# Reading a Nanobody Interface on Replication Factor A Protein 3

The target is replication factor A protein 3 from the yeast *Scheffersomyces*, part of a complex that binds single-stranded DNA. The binder is a nanobody of 114 residues. Every structure here is modelled, and every effect on binding comes from a computed score of the interface, not from an experiment.

Target sequence: MNAMSIRVDATRLQQFQGKVVRVMGRCELFNTNDMRGKLESNGPIPIKSPSQILEAGKNYEIIGRIGSGDDLTVQVYTMTELSDDFNLEVAKKLVDFVHKVPELFYTT

Starting nanobody: QVQLVESGGGLVQAGGSLRLSCAASGSISELDIWGWYRQAPGKQRELVAAIVAGEPPRYADSVKGRFTLSRDNAKNTVYLQMNSLKPEDTAVYYCNVIAKDDYWGQGTQVTVSS

In silico complex, binder last:
């Protein structure tokens, strides 16, 4: 596996459960009492972000680990705020693109 | 309305080099995927190189080490530097951009003579 995290959206969480992944999405809600929230990325992605606050309505690229067992919550390791020009439909196309040609992106 | 303008194709001897350019005529969003595809007669179109915004370029195995894809964000342009060209590289090369809409260039012929 190359050094870059595998890009996923909500439809791929189960497939990559337990792995470190890269997600782009819009924060739909974030509760600072428990540091948990939800990203929209071709569907809902539950997140927990123990040390970093996300703001609802803003766009992020995160690197995080998908949980184990029945828990698909992504624990956020790092995040970067994306511009207001960010487009969720293009993000979906990007995920679809890299998984159509994984030999270019995720294998040696 | 965005148009992709390709240039740089032509006839070259084996071992030679060409540099393809693909410039977008209008503004494209910050999140985008630029790719070069090629299609030889009677063959399926194949992805040669691609660059996702903010990431290093990626290449098909058949061209690794010989082709270099680069991007000039200020000019909305990508380049494909093709070195050590082989007759097997002969094809029509297409620029593609995936953004809000999908855009394709008309293609540029690359012919590598032995």
């Amino acid at each position: 596996m190359n050094a870059m995290s595998i890009r996923v959206d909500a439809t791929r969480l189960q497939q990559f459960q337990g792995k470190v992944v890269r997600v782009m999405g819009r924060c739909e809600l974030f509760n600072t009492n428990d540091m948990r929230g939800k990203l929209e990325s071709n569907g809902p992605i539950p997140i927990k972000s123990p040390s970093q606050i996300l703001e609802a309505g803003k766009n992020y690229e995160i690197i995080g680990r998908i949980g184990s067992g029945d828990d698909l919550t992504v624990q956020v390791y790092t995040m970067t705020e994306l511009s207001d020009d960010f487009n969720l439909e293009v993000a979906k196309k990007l995920v679809d693109f890299v998984h159509k040609v994984p030999e270019l992106f995720y294998t040696t | 309305q965005v148009q992709l303008v390709e240039s740089g194709g032509g006839l070259v001897q084996a071992g030679g080099s060409l540099r393809l350019s693909c410039a977008a005529s209008g503004s494209i969003s910050e999140l985008d995927i630029w790719g070069w595809y090629r299609q030889a007669p009677g063959k399926q179109r194949e992805l040669v190189a691609a660059i996702v915004a903010g990431e290093p370029p990626r290449y098909a195995d058949s061209v690794k080490g010989r082709f270099t894809l680069s991007r000039d964000n200020a000019k909305n342009t990508v380049y494909l530097q093709m070195n050590s060209l082989k007759p097997e590289d002969t094809a029509v090369y297409y620029c593609n951009v995936i953004a809000k809409d999908d855009y394709w260039g008309q293609g540029t012929q690359v012919t590598v003579s032995s």

Residues are numbered sequentially along each chain, not by an antibody scheme.

The nanobody sits on a greasy helical surface of the target, formed by Val90, Leu94, Phe97, Leu104 and Phe105, with charged residues around it. Leu31 and Ile33 in CDR1, Ala50 and Val52 in CDR2, Ile98 in CDR3 and the framework residue Leu47 cover the greasy part. Glu55 in CDR2 forms salt bridges with the target's Arg7 and Arg22, and Asp102 in CDR3 forms one with its Lys93. Glu30 in CDR1 lies close to the target's Asp85, which is also negative.

Each round tries two mutations together on the best design so far, the baseline.

## Threonine at 55, phenylalanine at 59

Imagine a nanobody that differs from the baseline only by threonine in place of Glu55 and phenylalanine in place of Tyr59, both in CDR2. Glu55 holds the target's Arg7 and Arg22, while Tyr59 only grazes its Leu104. How would the predicted affinity compare?

It comes out lower in the prediction, so the baseline stays. Thr55 just grazes Arg7, and Phe59 does no more than Tyr59 did. Threonine carries no charge, which probably costs the pairing with the two arginines.

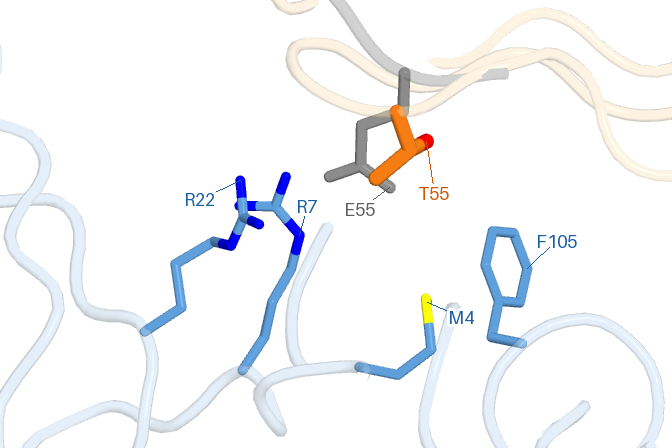
Threonine in place of Glu55, with the old side chain in gray, the new one in orange and the target's Met4, Arg7, Arg22 and Phe105 in blue. Here and below, any dashes link polar atoms that lie close in one sampled model; the text goes by what most predictions agree on, which may be fewer bonds.

## Leucine at 33, aspartate at 55

Would leucine in place of Ile33 and aspartate in place of Glu55 be predicted to make the nanobody bind better or worse? Ile33, in CDR1, lies against the target's Leu94 and Phe97, and Glu55 still bridges Arg7 and Arg22.

Much worse, according to the prediction, and the baseline is kept. The model finds no reliable placement for this variant, so there are no new contacts to read. Aspartate keeps the negative charge, so the altered shape at 33 may be the problem, though this round can't separate the two.

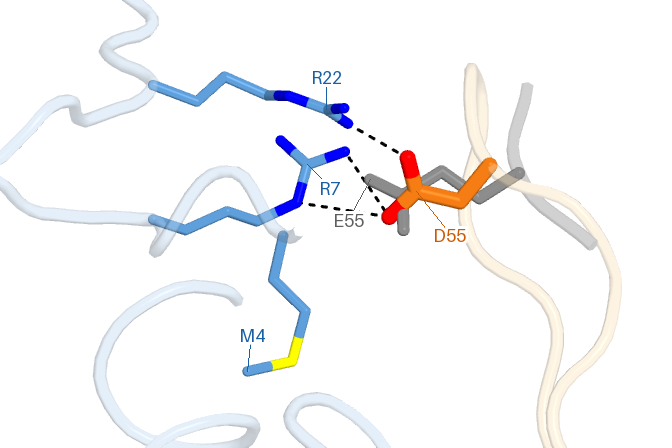
Aspartate in place of Glu55, near the target's Met4, Arg7 and Arg22.

## Serine at 30, aspartate at 55

Does putting serine in place of Glu30, with aspartate again in place of Glu55, reduce the predicted binding? Glu30 sits near the target's Asp85, like charge facing like. Glu55 has its two arginines.

No, the predicted binding improves, and this design becomes the baseline. Ser30 hydrogen-bonds to Ser83 and Asp85 of the target, and Asp55 keeps both salt bridges. Removing a negative charge beside Asp85 likely helps. Aspartate at 55 is evidently tolerated here, which adds to the suspicion about leucine at 33.

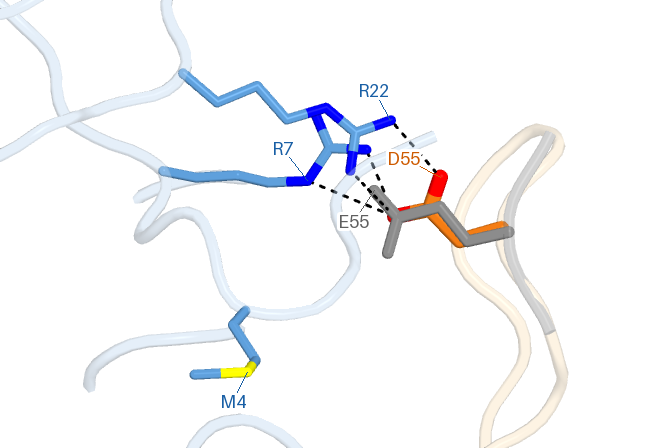
Aspartate in place of Glu55, shown with the target's Met4, Arg7 and Arg22.

## Proline at 30, glycine at 101

Take proline in place of Ser30 and glycine in place of Asp101. Ser30 now hydrogen-bonds to the target's Ser83 and Asp85, while Asp101, in CDR3, makes only slight contact with Lys93. Would one anticipate weaker binding?

Yes, weaker binding is predicted, and the baseline stands. Pro30 rests against Asp85 without the hydrogen bonds, and neighboring Asp102 loses its salt bridge to Lys93. Proline has no hydroxyl to replace serine's, a likely part of the loss.

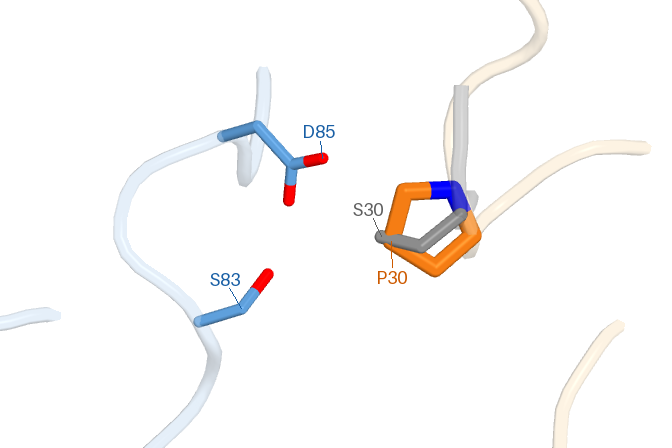
Proline in place of Ser30, beside the target's Ser83 and Asp85.

## Lysine at 58, proline at 102

Arg58, in CDR2, lies along the target's Leu104 and Phe105, and its side chain hydrogen-bonds to the backbone of Phe105. Asp102 bridges Lys93. After lysine replaces Arg58 and proline replaces Asp102, is the nanobody predicted to bind more or less avidly?

Far less avidly, by the prediction, so nothing is carried forward. The model offers no dependable pose. Lysine keeps the positive charge, so charge alone may not be what arginine supplies, but the proline could equally be at fault.

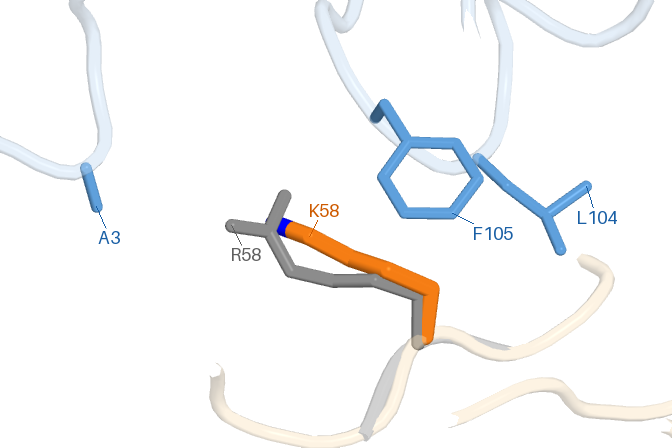
Lysine in place of Arg58, laid onto the earlier design's pose, with the target's Ala3, Leu104 and Phe105.

## Valine at 31, glutamine at 102

Is the target predicted to be bound less tightly with valine in place of Leu31 and glutamine in place of Asp102? Leu31 reaches Met24, Phe86, Val90, Ala91 and Leu94 of the target, and Asp102 pairs with Lys93.

Yes, much less tightly in the prediction, and the baseline holds. Again no trustworthy pose emerges. Valine is smaller than leucine and probably covers less of that greasy surface, while glutamine gives up the negative charge. Either could matter.

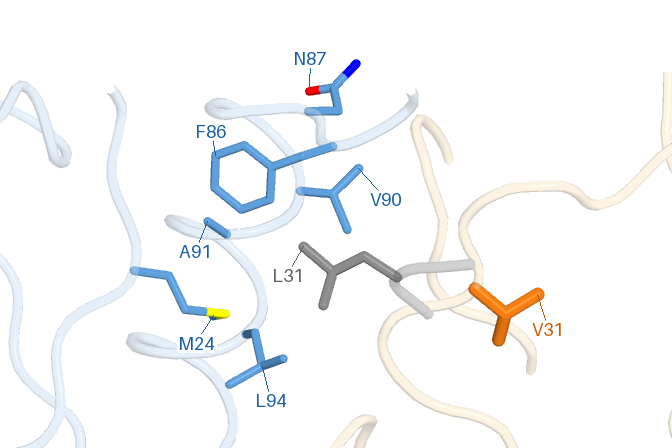
Valine in place of Leu31, laid onto the earlier design's pose, with the target's Met24, Phe86, Asn87, Val90, Ala91 and Leu94.

## Phenylalanine at 31, alanine at 32

Now picture phenylalanine in place of Leu31 and alanine in place of Asp32. Leu31 has the broad greasy contacts just described, and Asp32 has no lasting contact with the target. How would the predicted affinity compare?

Higher, the model predicts, and this variant is the new baseline. Phe31 settles against Met24, Leu82, Asp85 and Phe86, and Ala32 brushes Val90. The backbones of Ala53 and Gly54 now hydrogen-bond to Arg7 and Arg22. Asp102 loses its bridge to Lys93, so that bridge isn't indispensable. The large aromatic ring probably suits the greasy residues around it.

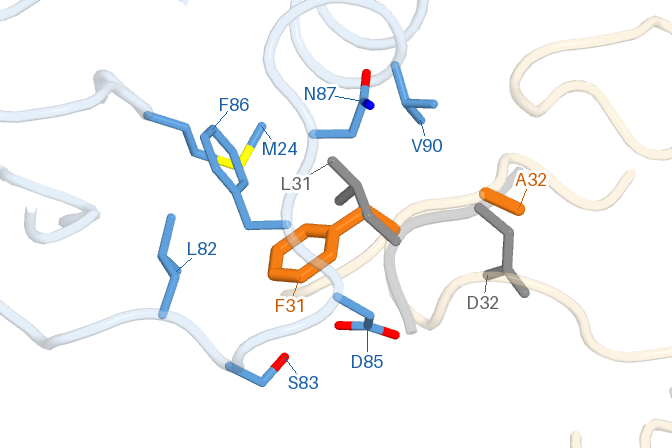
Phenylalanine in place of Leu31 and alanine in place of Asp32, with the target's Met24, Leu82, Ser83, Asp85, Phe86, Asn87 and Val90.

## Phenylalanine at 33 and 58

Would a nanobody with phenylalanine in place of both Ile33 and Arg58 be predicted to bind better or worse than the baseline? Ile33 touches the target's Leu94 and Phe97. Arg58 covers Leu104 and Phe105 and hydrogen-bonds to the backbone of Phe105.

Far worse, by the prediction, and the baseline is unchanged. No pose is reliable enough to interpret. A phenylalanine side chain can't make arginine's hydrogen bond, which may contribute, but the bulkier residue at 33 is a suspect too.

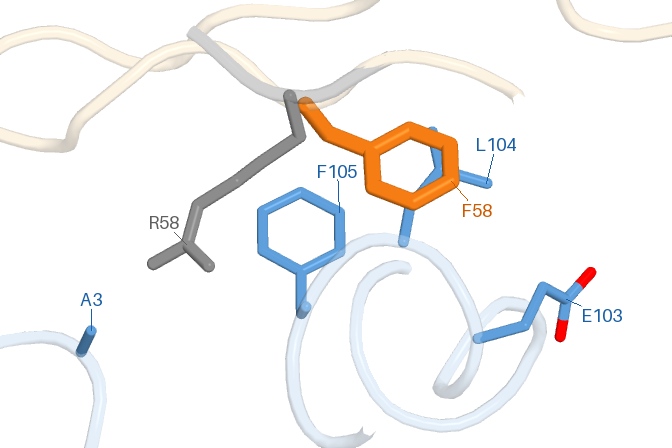
Phenylalanine in place of Arg58, laid onto the earlier design's pose, with the target's Ala3, Glu103, Leu104 and Phe105.

## Leucine at 50, phenylalanine at 54

Ala50 rests on the target's Phe97, and the backbone of Gly54 hydrogen-bonds to Arg22. Does replacing them with leucine and phenylalanine, respectively, reduce the predicted binding?

Yes, by a wide margin in the prediction, and the baseline remains. Leu50 adds contact with Phe105, but Phe54 has no lasting contact, and the hydrogen bonds from residues 53 and 54 disappear. Val52 also loses Phe97. The extra bulk has probably pushed neighbors out of place.

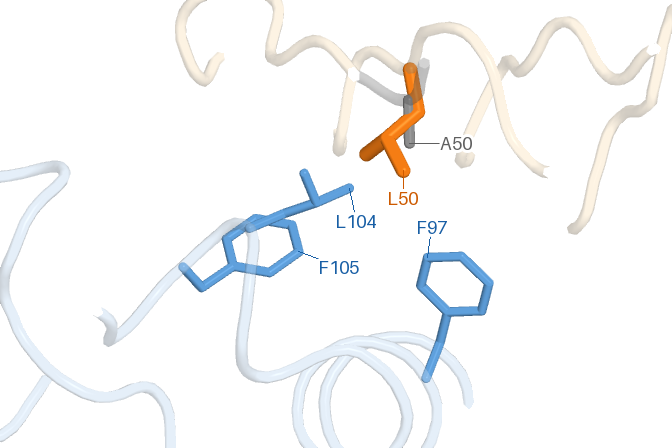
Leucine in place of Ala50, near the target's Phe97, Leu104 and Phe105.

## Methionine at 33, phenylalanine at 98

Consider methionine in place of Ile33 and phenylalanine in place of Ile98. Ile33 sits against the target's Leu94 and Phe97, and Ile98, in CDR3, against Lys93. Would one anticipate weaker binding?

Yes, much weaker binding is predicted, so the baseline carries on. The variant has no well-defined pose. Both newcomers are greasy, so polarity isn't the issue; their different size and shape may be.

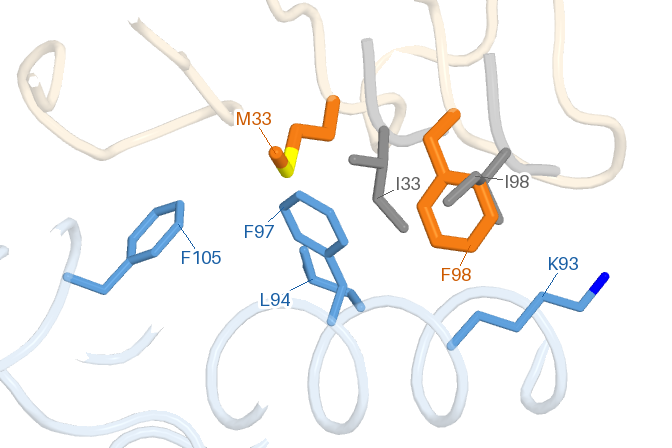
Methionine in place of Ile33 and phenylalanine in place of Ile98, with the target's Lys93, Leu94, Phe97 and Phe105.

## Asparagine at 50 and 58

After asparagine replaces both Ala50 and Arg58, is the nanobody predicted to hold the target more or less avidly? Ala50 meets Phe97, while Arg58 has Leu104, Phe105 and its hydrogen bond.

Much less avidly, the prediction says, and the baseline is retained. The modelled placement is too uncertain to read. Asparagine is polar where Ala50 faces a greasy ring, and shorter than arginine at 58, so either swap could hurt.

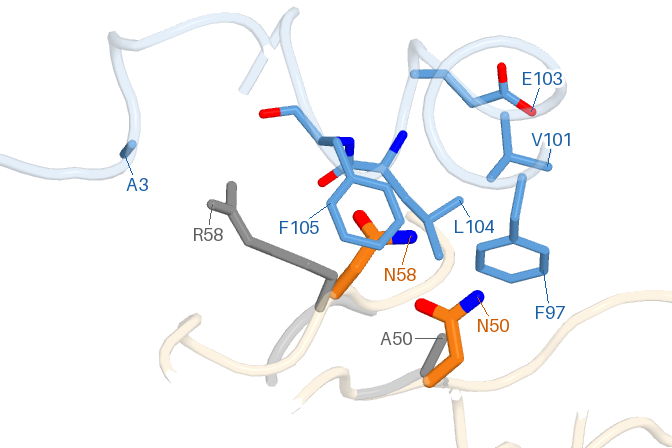
Asparagine in place of Arg58 and Ala50, laid onto the earlier design's pose, with the target's Ala3, Phe97, Val101, Glu103, Leu104 and Phe105.

## Valine at 33, leucine at 100

Is the target expected to be bound less tightly with valine in place of Ile33 and leucine in place of Lys100? Ile33 touches Leu94 and Phe97. Lys100, in CDR3, hydrogen-bonds to Lys93 through its backbone.

No, tighter binding is predicted, and this becomes the baseline. Val33 keeps both contacts. Leu100 keeps the backbone hydrogen bond and adds contact with Glu89 and Val90, while Ile98 regains Phe97. A greasy side chain next to Val90 is a plausible source of the gain.

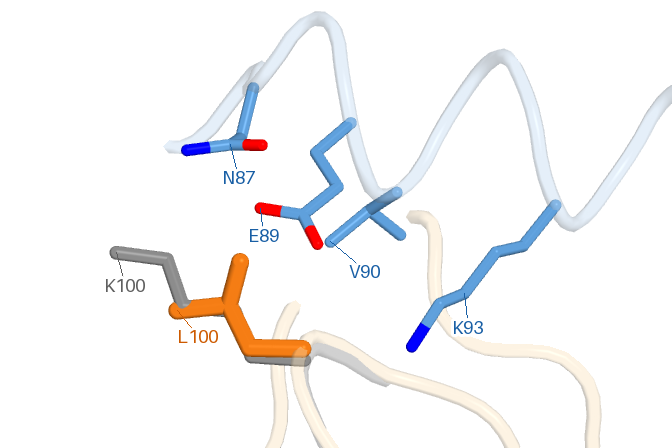
Leucine in place of Lys100, with the target's Asn87, Glu89, Val90 and Lys93.

## Lysine at 29, tyrosine at 33

Suppose the only differences from the baseline are lysine in place of Ser29 and tyrosine in place of Val33. Ser29, in CDR1, skims the target's Asp85, and Val33 lies on Leu94 and Phe97. How would the predicted affinity compare?

Far lower, by prediction, and the baseline stays put. Lys29 does lie against oppositely charged Asp85, but Tyr33 keeps only Phe97, and Phe31 loses Met24. Tyrosine is probably too large for this spot.

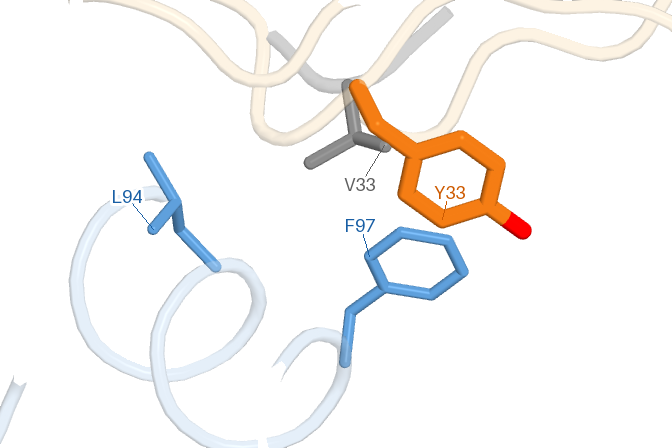
Tyrosine in place of Val33, with the target's Leu94 and Phe97.

## Isoleucine at 33, aspartate at 58

Would isoleucine in place of Val33 and aspartate in place of Arg58 improve the nanobody's predicted binding or harm it? Val33 touches Leu94 and Phe97; Arg58 has Leu104, Phe105 and the latter's backbone.

Harm it badly, according to the model, so the baseline survives. Ile33 makes the same contacts as valine, and it served in earlier baselines. Suspicion therefore falls on Asp58, which retains only Phe105. It is shorter than arginine and opposite in charge.

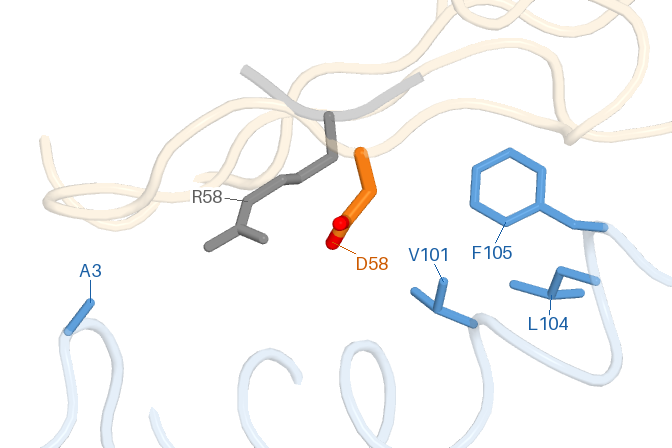
Aspartate in place of Arg58, with the target's Ala3, Val101, Leu104 and Phe105.

## Phenylalanine at 55, leucine at 99

Asp55 bridges the target's Arg7 and Arg22, and Ala99, in CDR3, hydrogen-bonds to Lys93 through its backbone. Does putting phenylalanine in place of Asp55 and leucine in place of Ala99 reduce the predicted binding?

Yes, severely in the prediction, and the baseline is kept. Phe55 finds Arg7, Val98, Phe105 and Tyr106, yet both salt bridges are gone. Leu99 only skims Val90 and Lys93, without the hydrogen bond. New greasy contact apparently doesn't make up for the lost charge pairing and hydrogen bond.

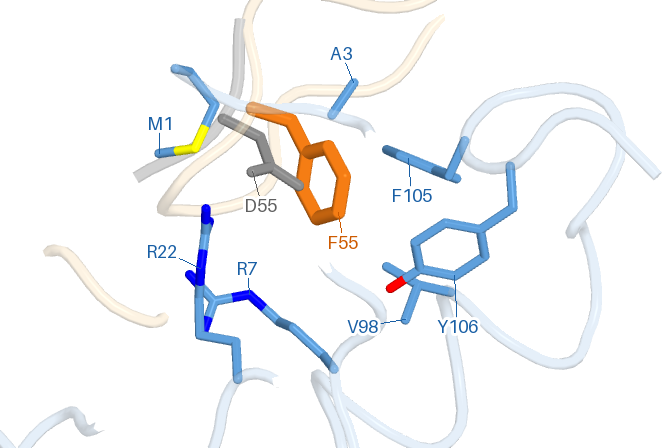
Phenylalanine in place of Asp55, with the target's Met1, Ala3, Arg7, Arg22, Val98, Phe105 and Tyr106.

## Lysine at 32, aspartate at 53

Ala32 brushes the target's Val90, and the backbone of Ala53 hydrogen-bonds to Arg7. With lysine in place of Ala32 and aspartate in place of Ala53, would one anticipate weaker binding?

Yes, far weaker binding is predicted, and the baseline doesn't move. Lys32 only skims Leu94. Asp53 barely meets Arg7, despite its opposite charge, and the hydrogen bond is lost. Asp102 even recovers its bridge to Lys93. The contacts don't fully explain so large a drop.

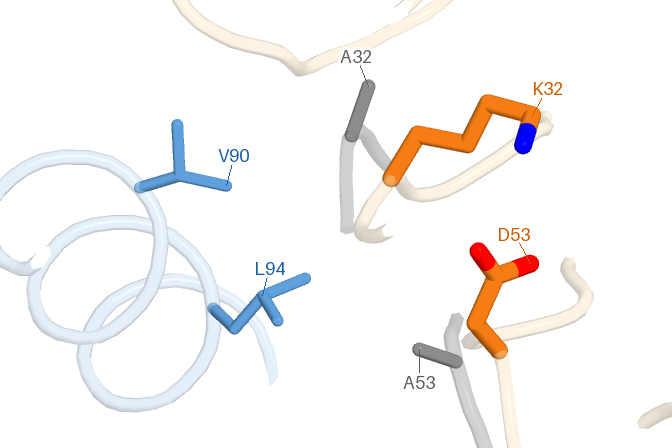
Aspartate in place of Ala53 and lysine in place of Ala32, with the target's Val90 and Leu94.

## Glycine at 53, serine at 99

After glycine replaces Ala53 and serine replaces Ala99, is the predicted binding more or less avid? The backbones of these alanines hydrogen-bond to Arg7 and Lys93.

Apparently neither: predicted binding is about the same, and the baseline is left as it was. Ser99 keeps its hydrogen bond, as a small residue can when the backbone makes it. Gly53 loses the one to Arg7, and Gly54 loses its own to Arg22, so those two seem to matter little here.

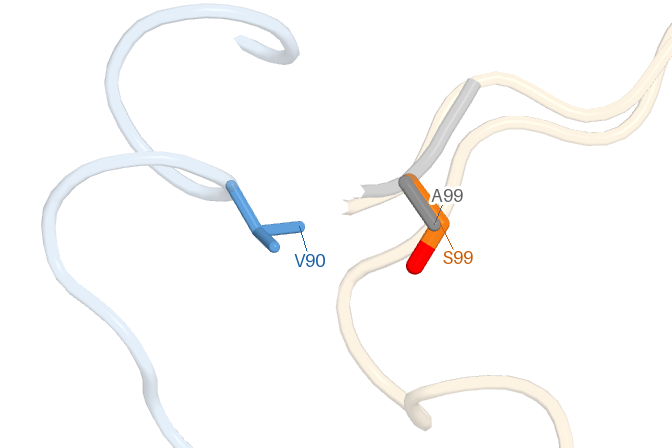
Serine in place of Ala99, near the target's Val90.

## Asparagine at 58, tyrosine at 98

Would the model expect the target to be bound less tightly with asparagine in place of Arg58 and tyrosine in place of Ile98? Arg58 has Leu104, Phe105 and its hydrogen bond, and Ile98 lies against Lys93 and Phe97.

Yes, far less tightly in the prediction, so the baseline stands. Both newcomers touch the same target residues as before, but the hydrogen bond to Phe105's backbone is gone. Val33 loses Leu94, and Ala50 and Val52 lose Phe97. Tyrosine's bulk may be disturbing its neighbors.

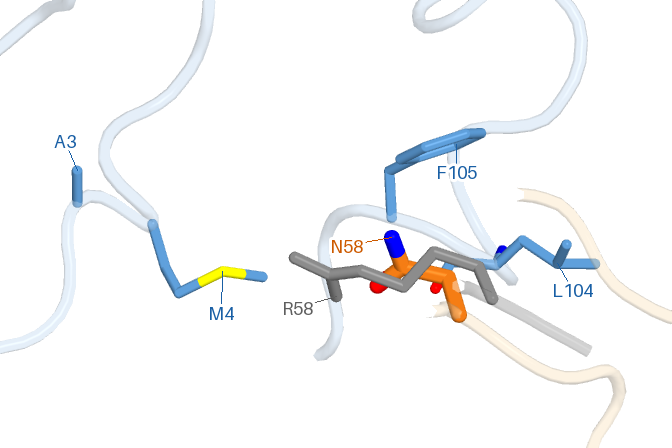
Asparagine in place of Arg58, with the target's Ala3, Met4, Leu104 and Phe105.

## The design that remains

The best design is the one that gained valine at 33 and leucine at 100, on top of serine at 30, phenylalanine at 31, alanine at 32 and aspartate at 55. Its predicted binding is far better than the starting nanobody's.

Final nanobody: QVQLVESGGGLVQAGGSLRLSCAASGSISSFAVWGWYRQAPGKQRELVAAIVAGDPPRYADSVKGRFTLSRDNAKNTVYLQMNSLKPEDTAVYYCNVIALDDYWGQGTQVTVSS

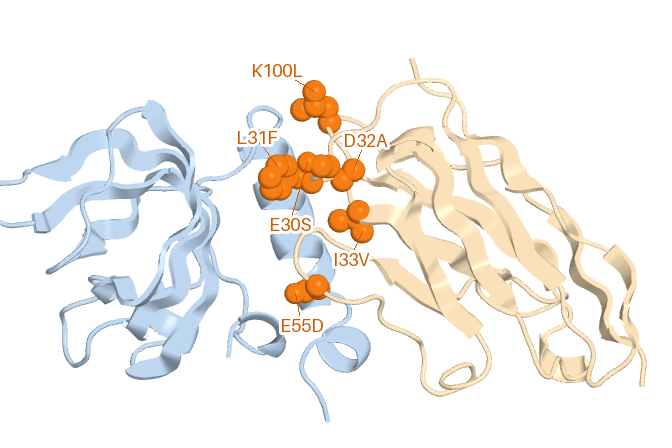
The whole final complex, with the target in pale blue, the binder in pale orange and the side chains that differ from the start as orange spheres.

## What this target wants from a binder

The predictions favor a compact, greasy center with well-placed polar contacts around it. Position 33 favors valine or isoleucine against Leu94 and Phe97; leucine, methionine, phenylalanine and tyrosine all appeared in designs with much weaker predicted binding, though never alone. Position 50 favors small alanine, and 98 favors isoleucine over larger aromatics, with the same caveat.

At 31, phenylalanine suits the greasy ground around Met24 and Phe86, and leucine at 100 suits Val90. Each arrived with a partner, so neither can claim its predicted gain alone.

Near the target's arginines, position 55 favors an acid: glutamate and aspartate both hold Arg7 and Arg22, while threonine and phenylalanine don't. Near Asp85, position 30 seems to favor serine over glutamate or proline, though other mutations came along each time.

Arginine at 58 is the most consistent preference. Lysine, phenylalanine, asparagine and aspartate all came with large predicted losses, always beside another mutation. At 53 and 99, small residues look interchangeable, at least when glycine and serine come in together. What the predictions advise avoiding is bulk in the tight center, a negative charge beside Asp85, and trading the acid at 55 for greasy contact.